Binding an exposed strand of Flavobacterium PncC

An exposed β-strand offers a binder a row of backbone hydrogen bonds, but water can satisfy those too, so the neighboring side chains must also fit. On the nicotinamide-nucleotide amidohydrolase PncC from Flavobacterium, a 64-residue minibinder faced such a strand, with acidic, basic and hydrophobic groups close together. All structures and binding outcomes described here came from computation, not from experiment.

Target sequence: MPSEIVMKCSAALKRKKWNVSFAESVTAGRLASEFSMTKNSGAILRGGIVCYEAFVKEQLLHVPHEMIQKHSAESAEVTKLLAQQTAKLFNAKVTAAITGLSSPGGSETRQKPVGTIFFYIITPTEQIRHRELFHGTPEQIVMQAVDKTAQLIHDAIERL

Starting binder: MTETIIEFNDPSEADAEFDRLVAKILKKIEDNDDDDDDDDKKYYGVSFEETKDGKYLVISIEKN

Co-folded model of the target and the binder:
């Protein structure tokens, strides 16, 4: 069952008649999957892309290679581009892109430890850049990122 | 949860505050690294929001 915040976010999207698309790196399809299990999924879930490797970010989402070299694929700058390209591709009212590090052995540094997740969310009324450090197993980190995405979208709708 | 919101007219000032808060979070994590608290791990997030009315918000979130 989706979490309470995912269910609330899905309901809020339906009330606004907004749909959503996702660009998922670290969450690797789990974000779209959790939203697909909500009662309102058919009304609000447009789709998404799993852009896990740099090849997908570069070739399908047109992130310049230089941006990935300069900032890393897990960064605020690349996450913003993923959101912008996905919004263009899917033409959904809301777009969320998520990158980050759920487990060791990747690009982690002292400034970007394991558990660091970058979010970029585009709605009709605002753009949100969010960075957060989560703790736990890889699955727990991914699920916290799913719930935070839902929270950010939900809160953006409730401020209207 | 404790949420603080700071509003800016200048995106460069908002970016600087965002970076300052991230650095502050990383320092808190480093200072508490060897303290294996129960399940009440420090939990910090930072947002930068640009609204269509030209405002820039920096939001920090702390979990106790």
């Amino acid at each position: 069952m989706p979490s309470e915040i995912v269910m609330k976010c899905s309901a809020a999207l339906k009330r606004k008649k907004w749909n959503v698309s996702f660009a998922e790196s670290v969450t690797a399809g789990r974000l779209a999957s959790e939203f697909s299990m909500t009662k309102n999924s058919g009304a609000i879930l447009r789709g998404g892309i799993v852009c896990y490797e740099a090849f997908v970010k570069e070739q399908l989402l047109h992130v310049p290679h230089e941006m990935i070299q300069k900032h890393s694929a897990e960064s605020a700058e690349v996450t913003k581009l993923l959101a912008q390209q996905t919004a263009k591709l899917f033409n959904a009212k809301v777009t969320a892109a998520i990158t980050g590090l759920s487990s060791p052995g990747g690009s982690e540094t002292r400034q970007k430890p394991v558990g660091t997740i970058f979010f970029y969310i585009i709605t009709p009324t605002e753009q949100i850049r969010h960075r957060e450090l989560f703790h736990g197993t890889p699955e727990q980190i991914v699920m916290q990122a799913v719930d935070k995405t839902a929270q950010l979208i939900h809160d953006a709708i409730e401020r209207l | 949860m404790t949420e603080t919101i700071i509003e800016f007219n200048d995106p460069s000032e908002a970016d600087a505050e965002f970076d300052r808060l991230v650095a502050k979070i990383l320092k808190k994590i480093e200072d508490n690294d060897d303290d294996d608290d129960d399940d009440d791990k420090k939990y910090y997030g930072v947002s930068f929001e640009e609204t269509k009315d030209g405002k820039y918000l920096v939001i920090s979130i702390e979990k106790n």

In the starting model, binder Y44, V46, F48 and E50, on the second strand, paired backbone to backbone with target L133, R131, R129 and Q127, respectively. Binder K52, in the following loop, extended the pairing to target T125. From the binder's first helix, D15 and E30 formed salt bridges with target R129 and R110. This was the initial working design, and each variant was built on and compared with the working design of the moment.

The first design changed Y to N at position 43 and V to L at position 46, and was predicted to bind worse. On the binder's strand, Y43 had rested against target E132, while V46 had made backbone hydrogen bonds to target H130 and R131. The variant could not be placed reliably, leaving its contacts and the responsible substitution unknown.

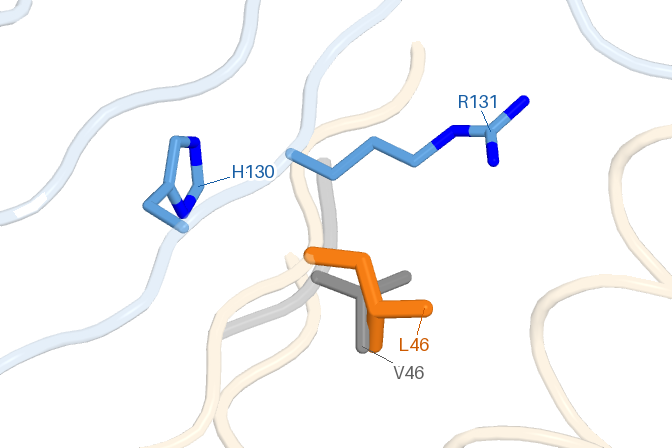
V to L at position 46, laid onto the earlier pose, with the old side chain gray, the new one orange and target H130 and R131 blue. Each close-up shows one of several predicted models, with close polar atoms joined by dashes; a bond that most other predictions lack is treated as absent in the text.

With Y to Q at position 43 alone, predicted affinity increased. The tyrosine had lain against target E132, whereas glutamine lay against target F134. A slimmer, flexible side chain may have fitted this end of the strand more comfortably. Q43 entered the working design.

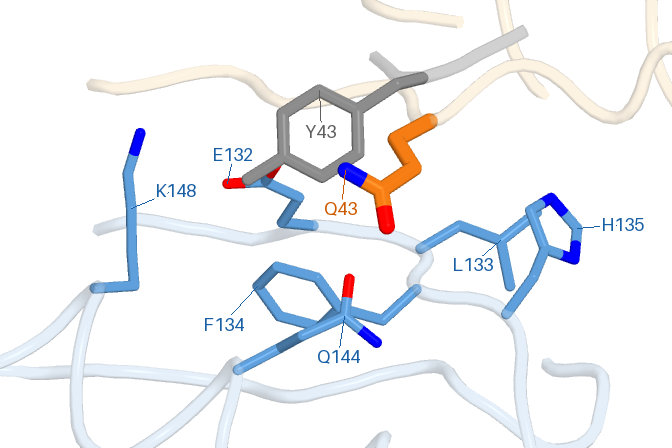
Y to Q at position 43, with target E132, L133, F134 and H135.

Changing G to A at position 45 and K to E at position 52 gave a design far inferior by the score. Binder G45 had only grazed target H130, R131 and E132, and K52 had met target T125 through packing and a backbone bond. No dependable pose emerged. An added methyl group might have crowded the paired strands, or the reversed charge might have been repelled by target E126.

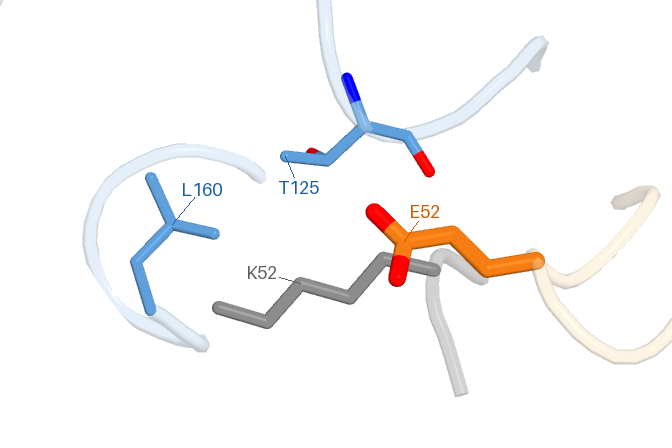
K to E at position 52, with target T125 and L160.

Next came L to Y at position 26 with Q to K at position 43, and predicted affinity decreased sharply. Binder L26, on the helix, had touched target Q111, and Q43 had touched target F134. The new complex was too uncertain to show whether the bulkier ring or the added charge was at fault.

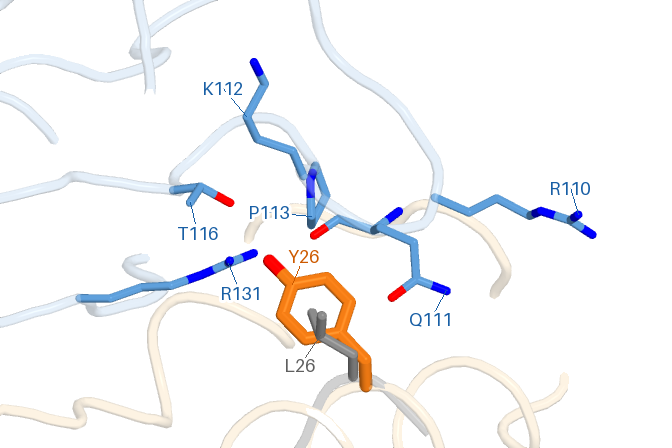
L to Y at position 26, laid onto the earlier pose near target R110, Q111, P113 and R131.

A design with D to L at position 15 and L to A at position 26 was predicted to bind much worse. These helix substitutions removed the carboxylate that paired with target R129 and most of the side chain that met target Q111. Either loss could have mattered, but there was no trustworthy pose to examine.

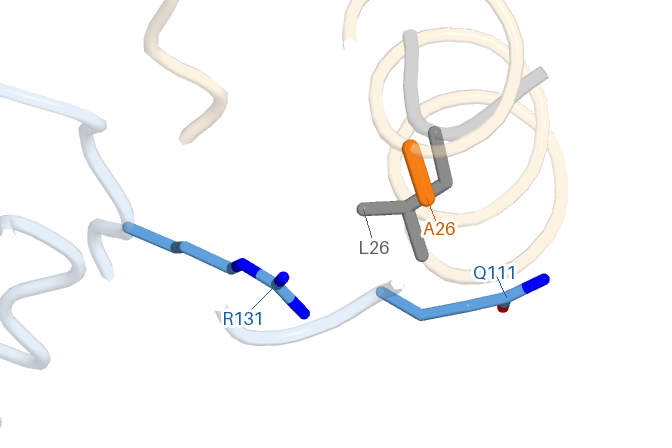
L to A at position 26, with target Q111 and R131.

The combination of Y to F at position 44 and S to A at position 47 was inferior by the score. Each substitution removed a hydroxyl from the strand, and the binder settled differently. F44 made a backbone hydrogen bond to target H135 in place of the pairing with L133, and A47 lay against target E132, whereas serine had hydrogen-bonded to H130. One or both hydroxyls may have helped keep the strands aligned.

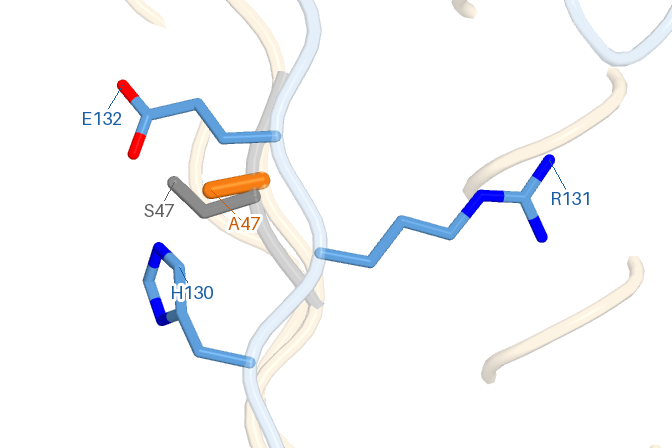
S to A at position 47, with the old binder laid onto the new pose beside target H130, R131 and E132.

When S to R at position 47 was combined with E to I at position 49, predicted affinity increased greatly. Binder R47 kept a hydrogen bond to target H130 and also reached target I128 and L152, despite approaching the positive charge of target K148. Its long hydrocarbon stem probably covered surface that serine could not.

Binder E49 had formed a salt bridge with target R159 but had also sat near the negative target E126. Isoleucine gave up both charge interactions, kept the contact with target I128 and packed against E126. Better nonpolar coverage and relief of repulsion were plausible reasons for the gain, though neither substitution was tested alone. Both joined Q43 in the working design.

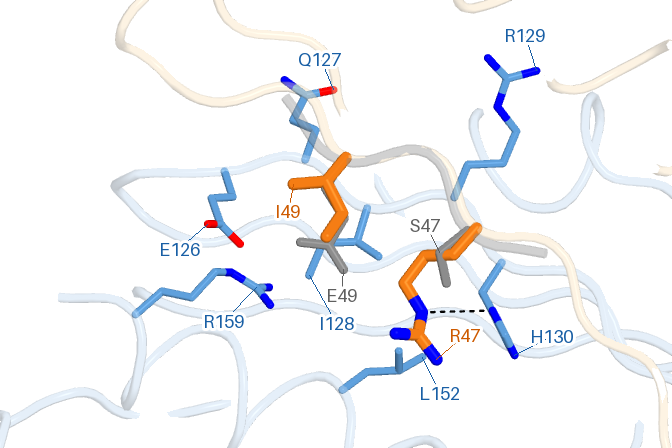
S to R at position 47 and E to I at position 49, with target E126, I128, H130, L152 and R159.

Changing K to L at position 41 and F to H at position 48 left predicted affinity about the same. In the binder's loop, leucine only brushed target H135, against which lysine had rested. On the strand, histidine preserved both the backbone pairing and the packing with target R129, suggesting that another flat ring could serve there. Neither substitution was kept.

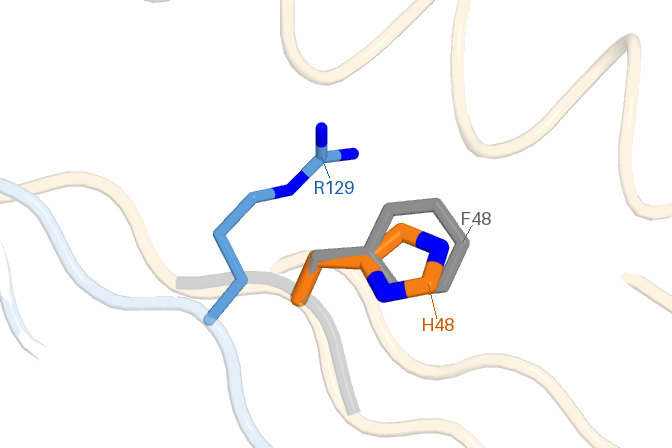
F to H at position 48, with target R129.

The design with K to V at position 52 was roughly equal by the score. Valine retained the loop's backbone bond and contact with target T125, so the positive charge appeared dispensable. The working design kept K52.

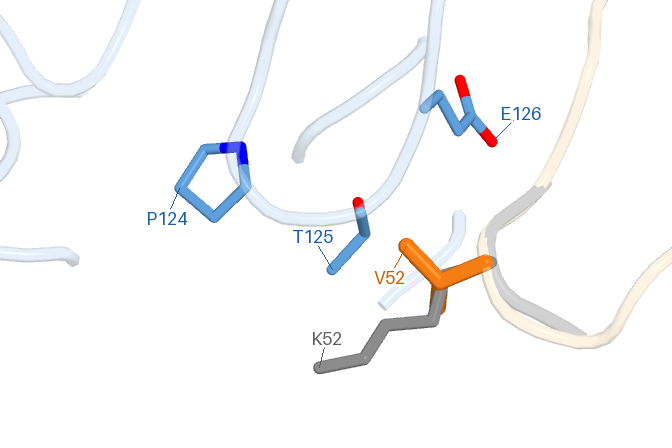
K to V at position 52, with target P124, T125 and E126.

After D to A at position 33, the binder was predicted to bind about as well. Neither residue at this helix position made a lasting contact with the target, and the substitution was set aside.

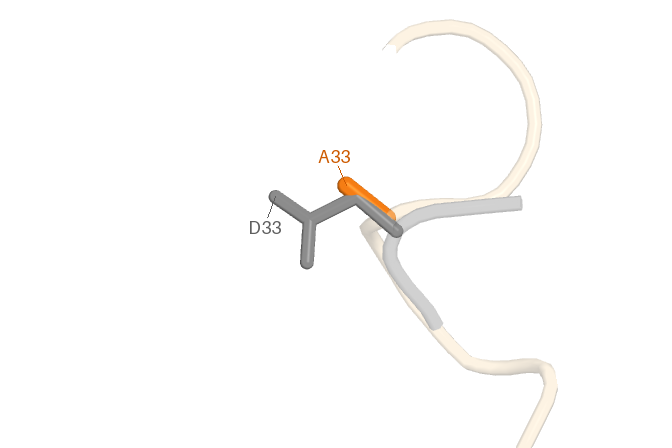
D to A at position 33, with no target residue near enough to draw.

Pairing Y to L at position 44 with I to N at position 49 caused a large decrease in predicted affinity. Binder Y44 had paired with target L133, and I49 had covered target E126 and I128. The variant had no reliable placement. Asparagine is polar and favors strands less than isoleucine does, which offered one explanation, although losing the ring at position 44 could also have contributed.

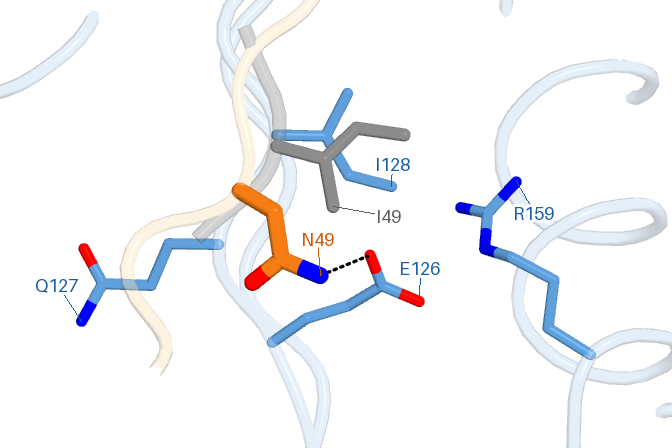
I to N at position 49, with target E126, Q127, I128 and R159.

The design carrying G to N at position 45 and I to F at position 49 was predicted to bind far worse. Both strand residues grew, one where glycine had skimmed target H130 through E132, the other where isoleucine had met target E126 and I128. Crowding was a possible cause, but the model was too uncertain to confirm it.

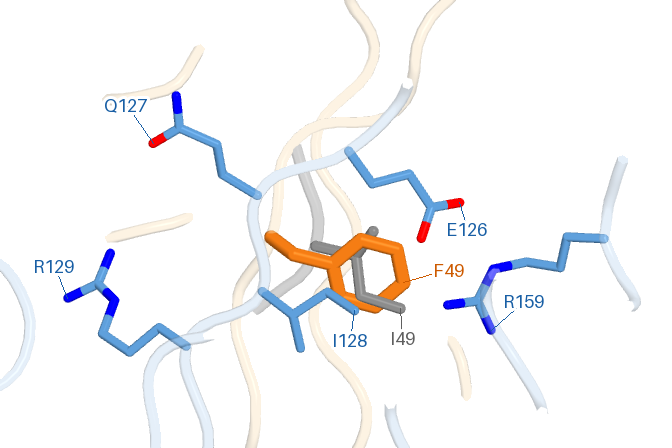
I to F at position 49, laid onto the earlier pose near target E126, I128 and R159.

With F to I at position 48 and I to L at position 49, the design was inferior by the score. Binder I48 kept the contacts with target R129, and L49 touched target R159 as well as E126 and I128. Farther along the strand, however, binder T51 lost its contact with target E126. The altered shapes may have disturbed the local fit, and the working design stayed as it was.

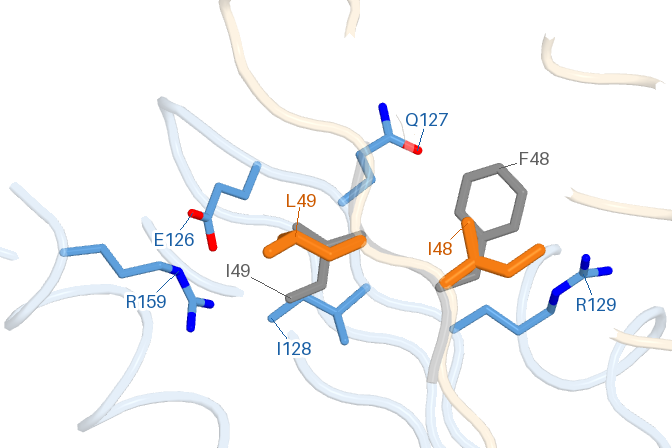
F to I at position 48 and I to L at position 49, with target E126, I128, R129 and R159.

Changing E to L at position 50 and K to E at position 52 decreased predicted affinity steeply. The backbone bonds to target Q127 and T125 survived, while binder T51 lost contact with target E126. That modest difference did not explain so large a drop. Repulsion between binder E52 and target E126 would fit both designs containing E52, and the tolerance of neutral valine, but E52 was never tried alone.

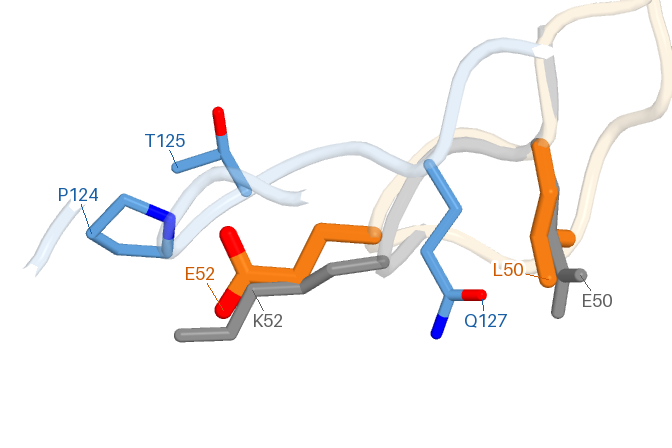
E to L at position 50 and K to E at position 52, with target P124, T125 and Q127.

A design with F to Y at position 18 and V to E at position 22 was predicted to bind better. On the helix, Y18 lay against target R129 as phenylalanine had, while E22 turned a packing contact with target R131 into a salt bridge. Binder I29 also gained contact with target P113, and binder E30 gained packing and a backbone hydrogen bond with target R110. Charge pairing was a plausible cause, although the tyrosine's share could not be separated. Both substitutions entered the working design.

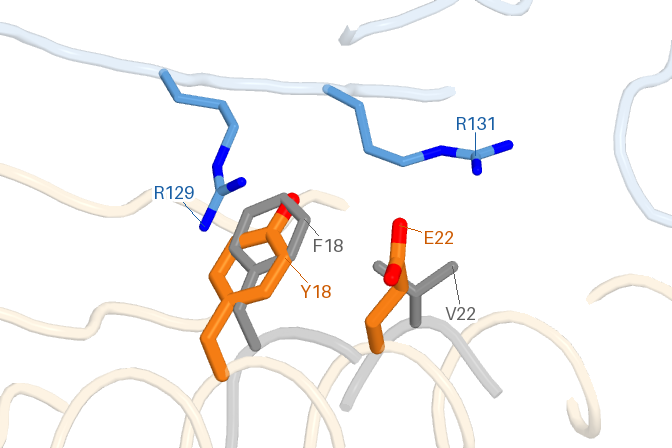
F to Y at position 18 and V to E at position 22, with target R129 and R131.

With D to K at position 39, predicted affinity was essentially unchanged. This loop position had no persistent target contact with either charge, and D39 was retained.

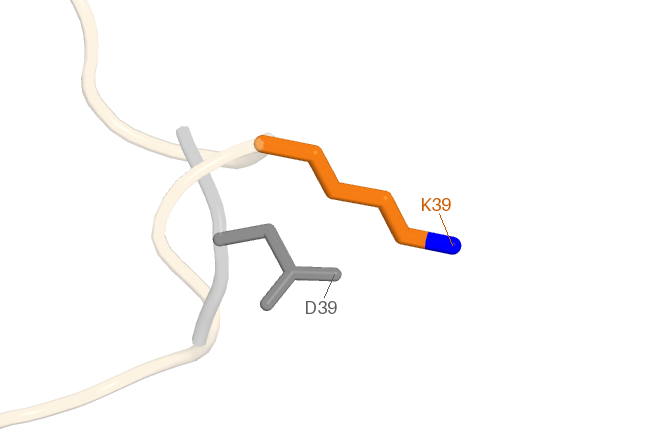
D to K at position 39, with no target residue close enough to show.

Substituting R to H at position 47 made the design far inferior by the score. Histidine still hydrogen-bonded to target H130 and touched I128, but no longer reached target L152. Neither removing the like charge near target K148 nor adding packing between binder E22 and target R131 compensated. This single substitution suggested that arginine's reach mattered beyond the hydrogen bond, and R47 stayed.

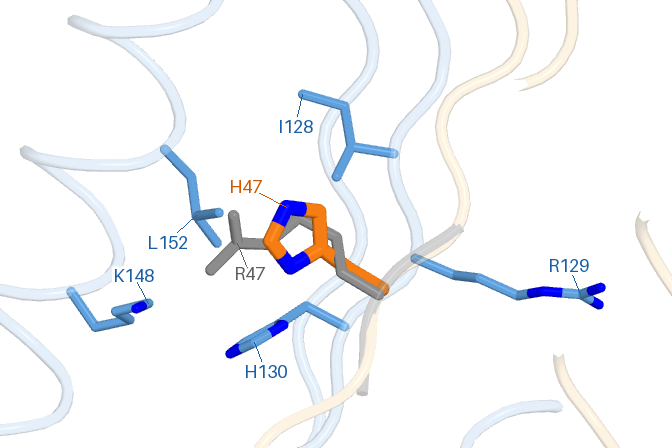
R to H at position 47, with target I128, H130, K148 and L152.

The best design overall carried Y18, E22, Q43, R47 and I49 as its substitutions. It was predicted to bind far better than the starting binder, and its interface was modelled with confidence.

Final binder: MTETIIEFNDPSEADAEYDRLEAKILKKIEDNDDDDDDDDKKQYGVRFIETKDGKYLVISIEKN

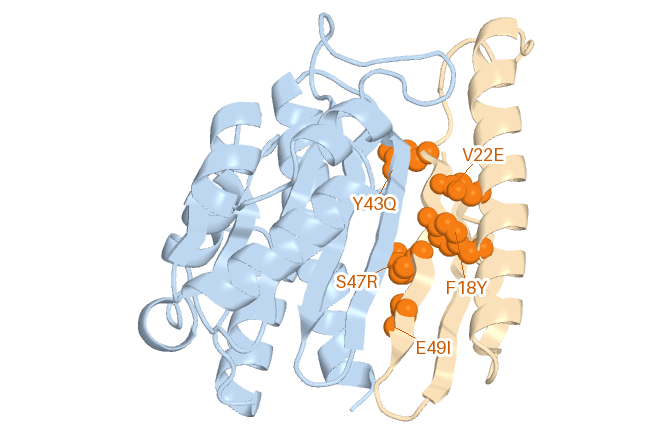
The whole final complex, with the target pale blue, the binder pale orange and side chains that differ from the start as orange spheres.

The predictions favored a binder whose backbone at positions 44, 46, 48, 50 and 52 paired along target T125 to L133. On that strand, they favored a long side chain able to hydrogen-bond at 47, with arginine spanning target I128, H130 and L152, and a compact, branched isoleucine at 49 against target E126 and I128. Glutamine suited position 43 beside target F134, and a flat ring appeared to suit 48 beside target R129. On the helix, the favored arrangement placed an aromatic residue at 18 against target R129 and an acid at 22 opposite target R131, with L26, I29 and E30 meeting the target's loop from R110 to P113.

The clearest thing the predictions disfavored was shortening R47 to histidine. Evidence from paired substitutions also argued against glutamate at 52, enlarging G45, and replacing L26, Y44 or I49, though the blame in those designs remained shared. The substitutions tried at 33 and 39, which made no steady contact with the target, offered no predicted gain.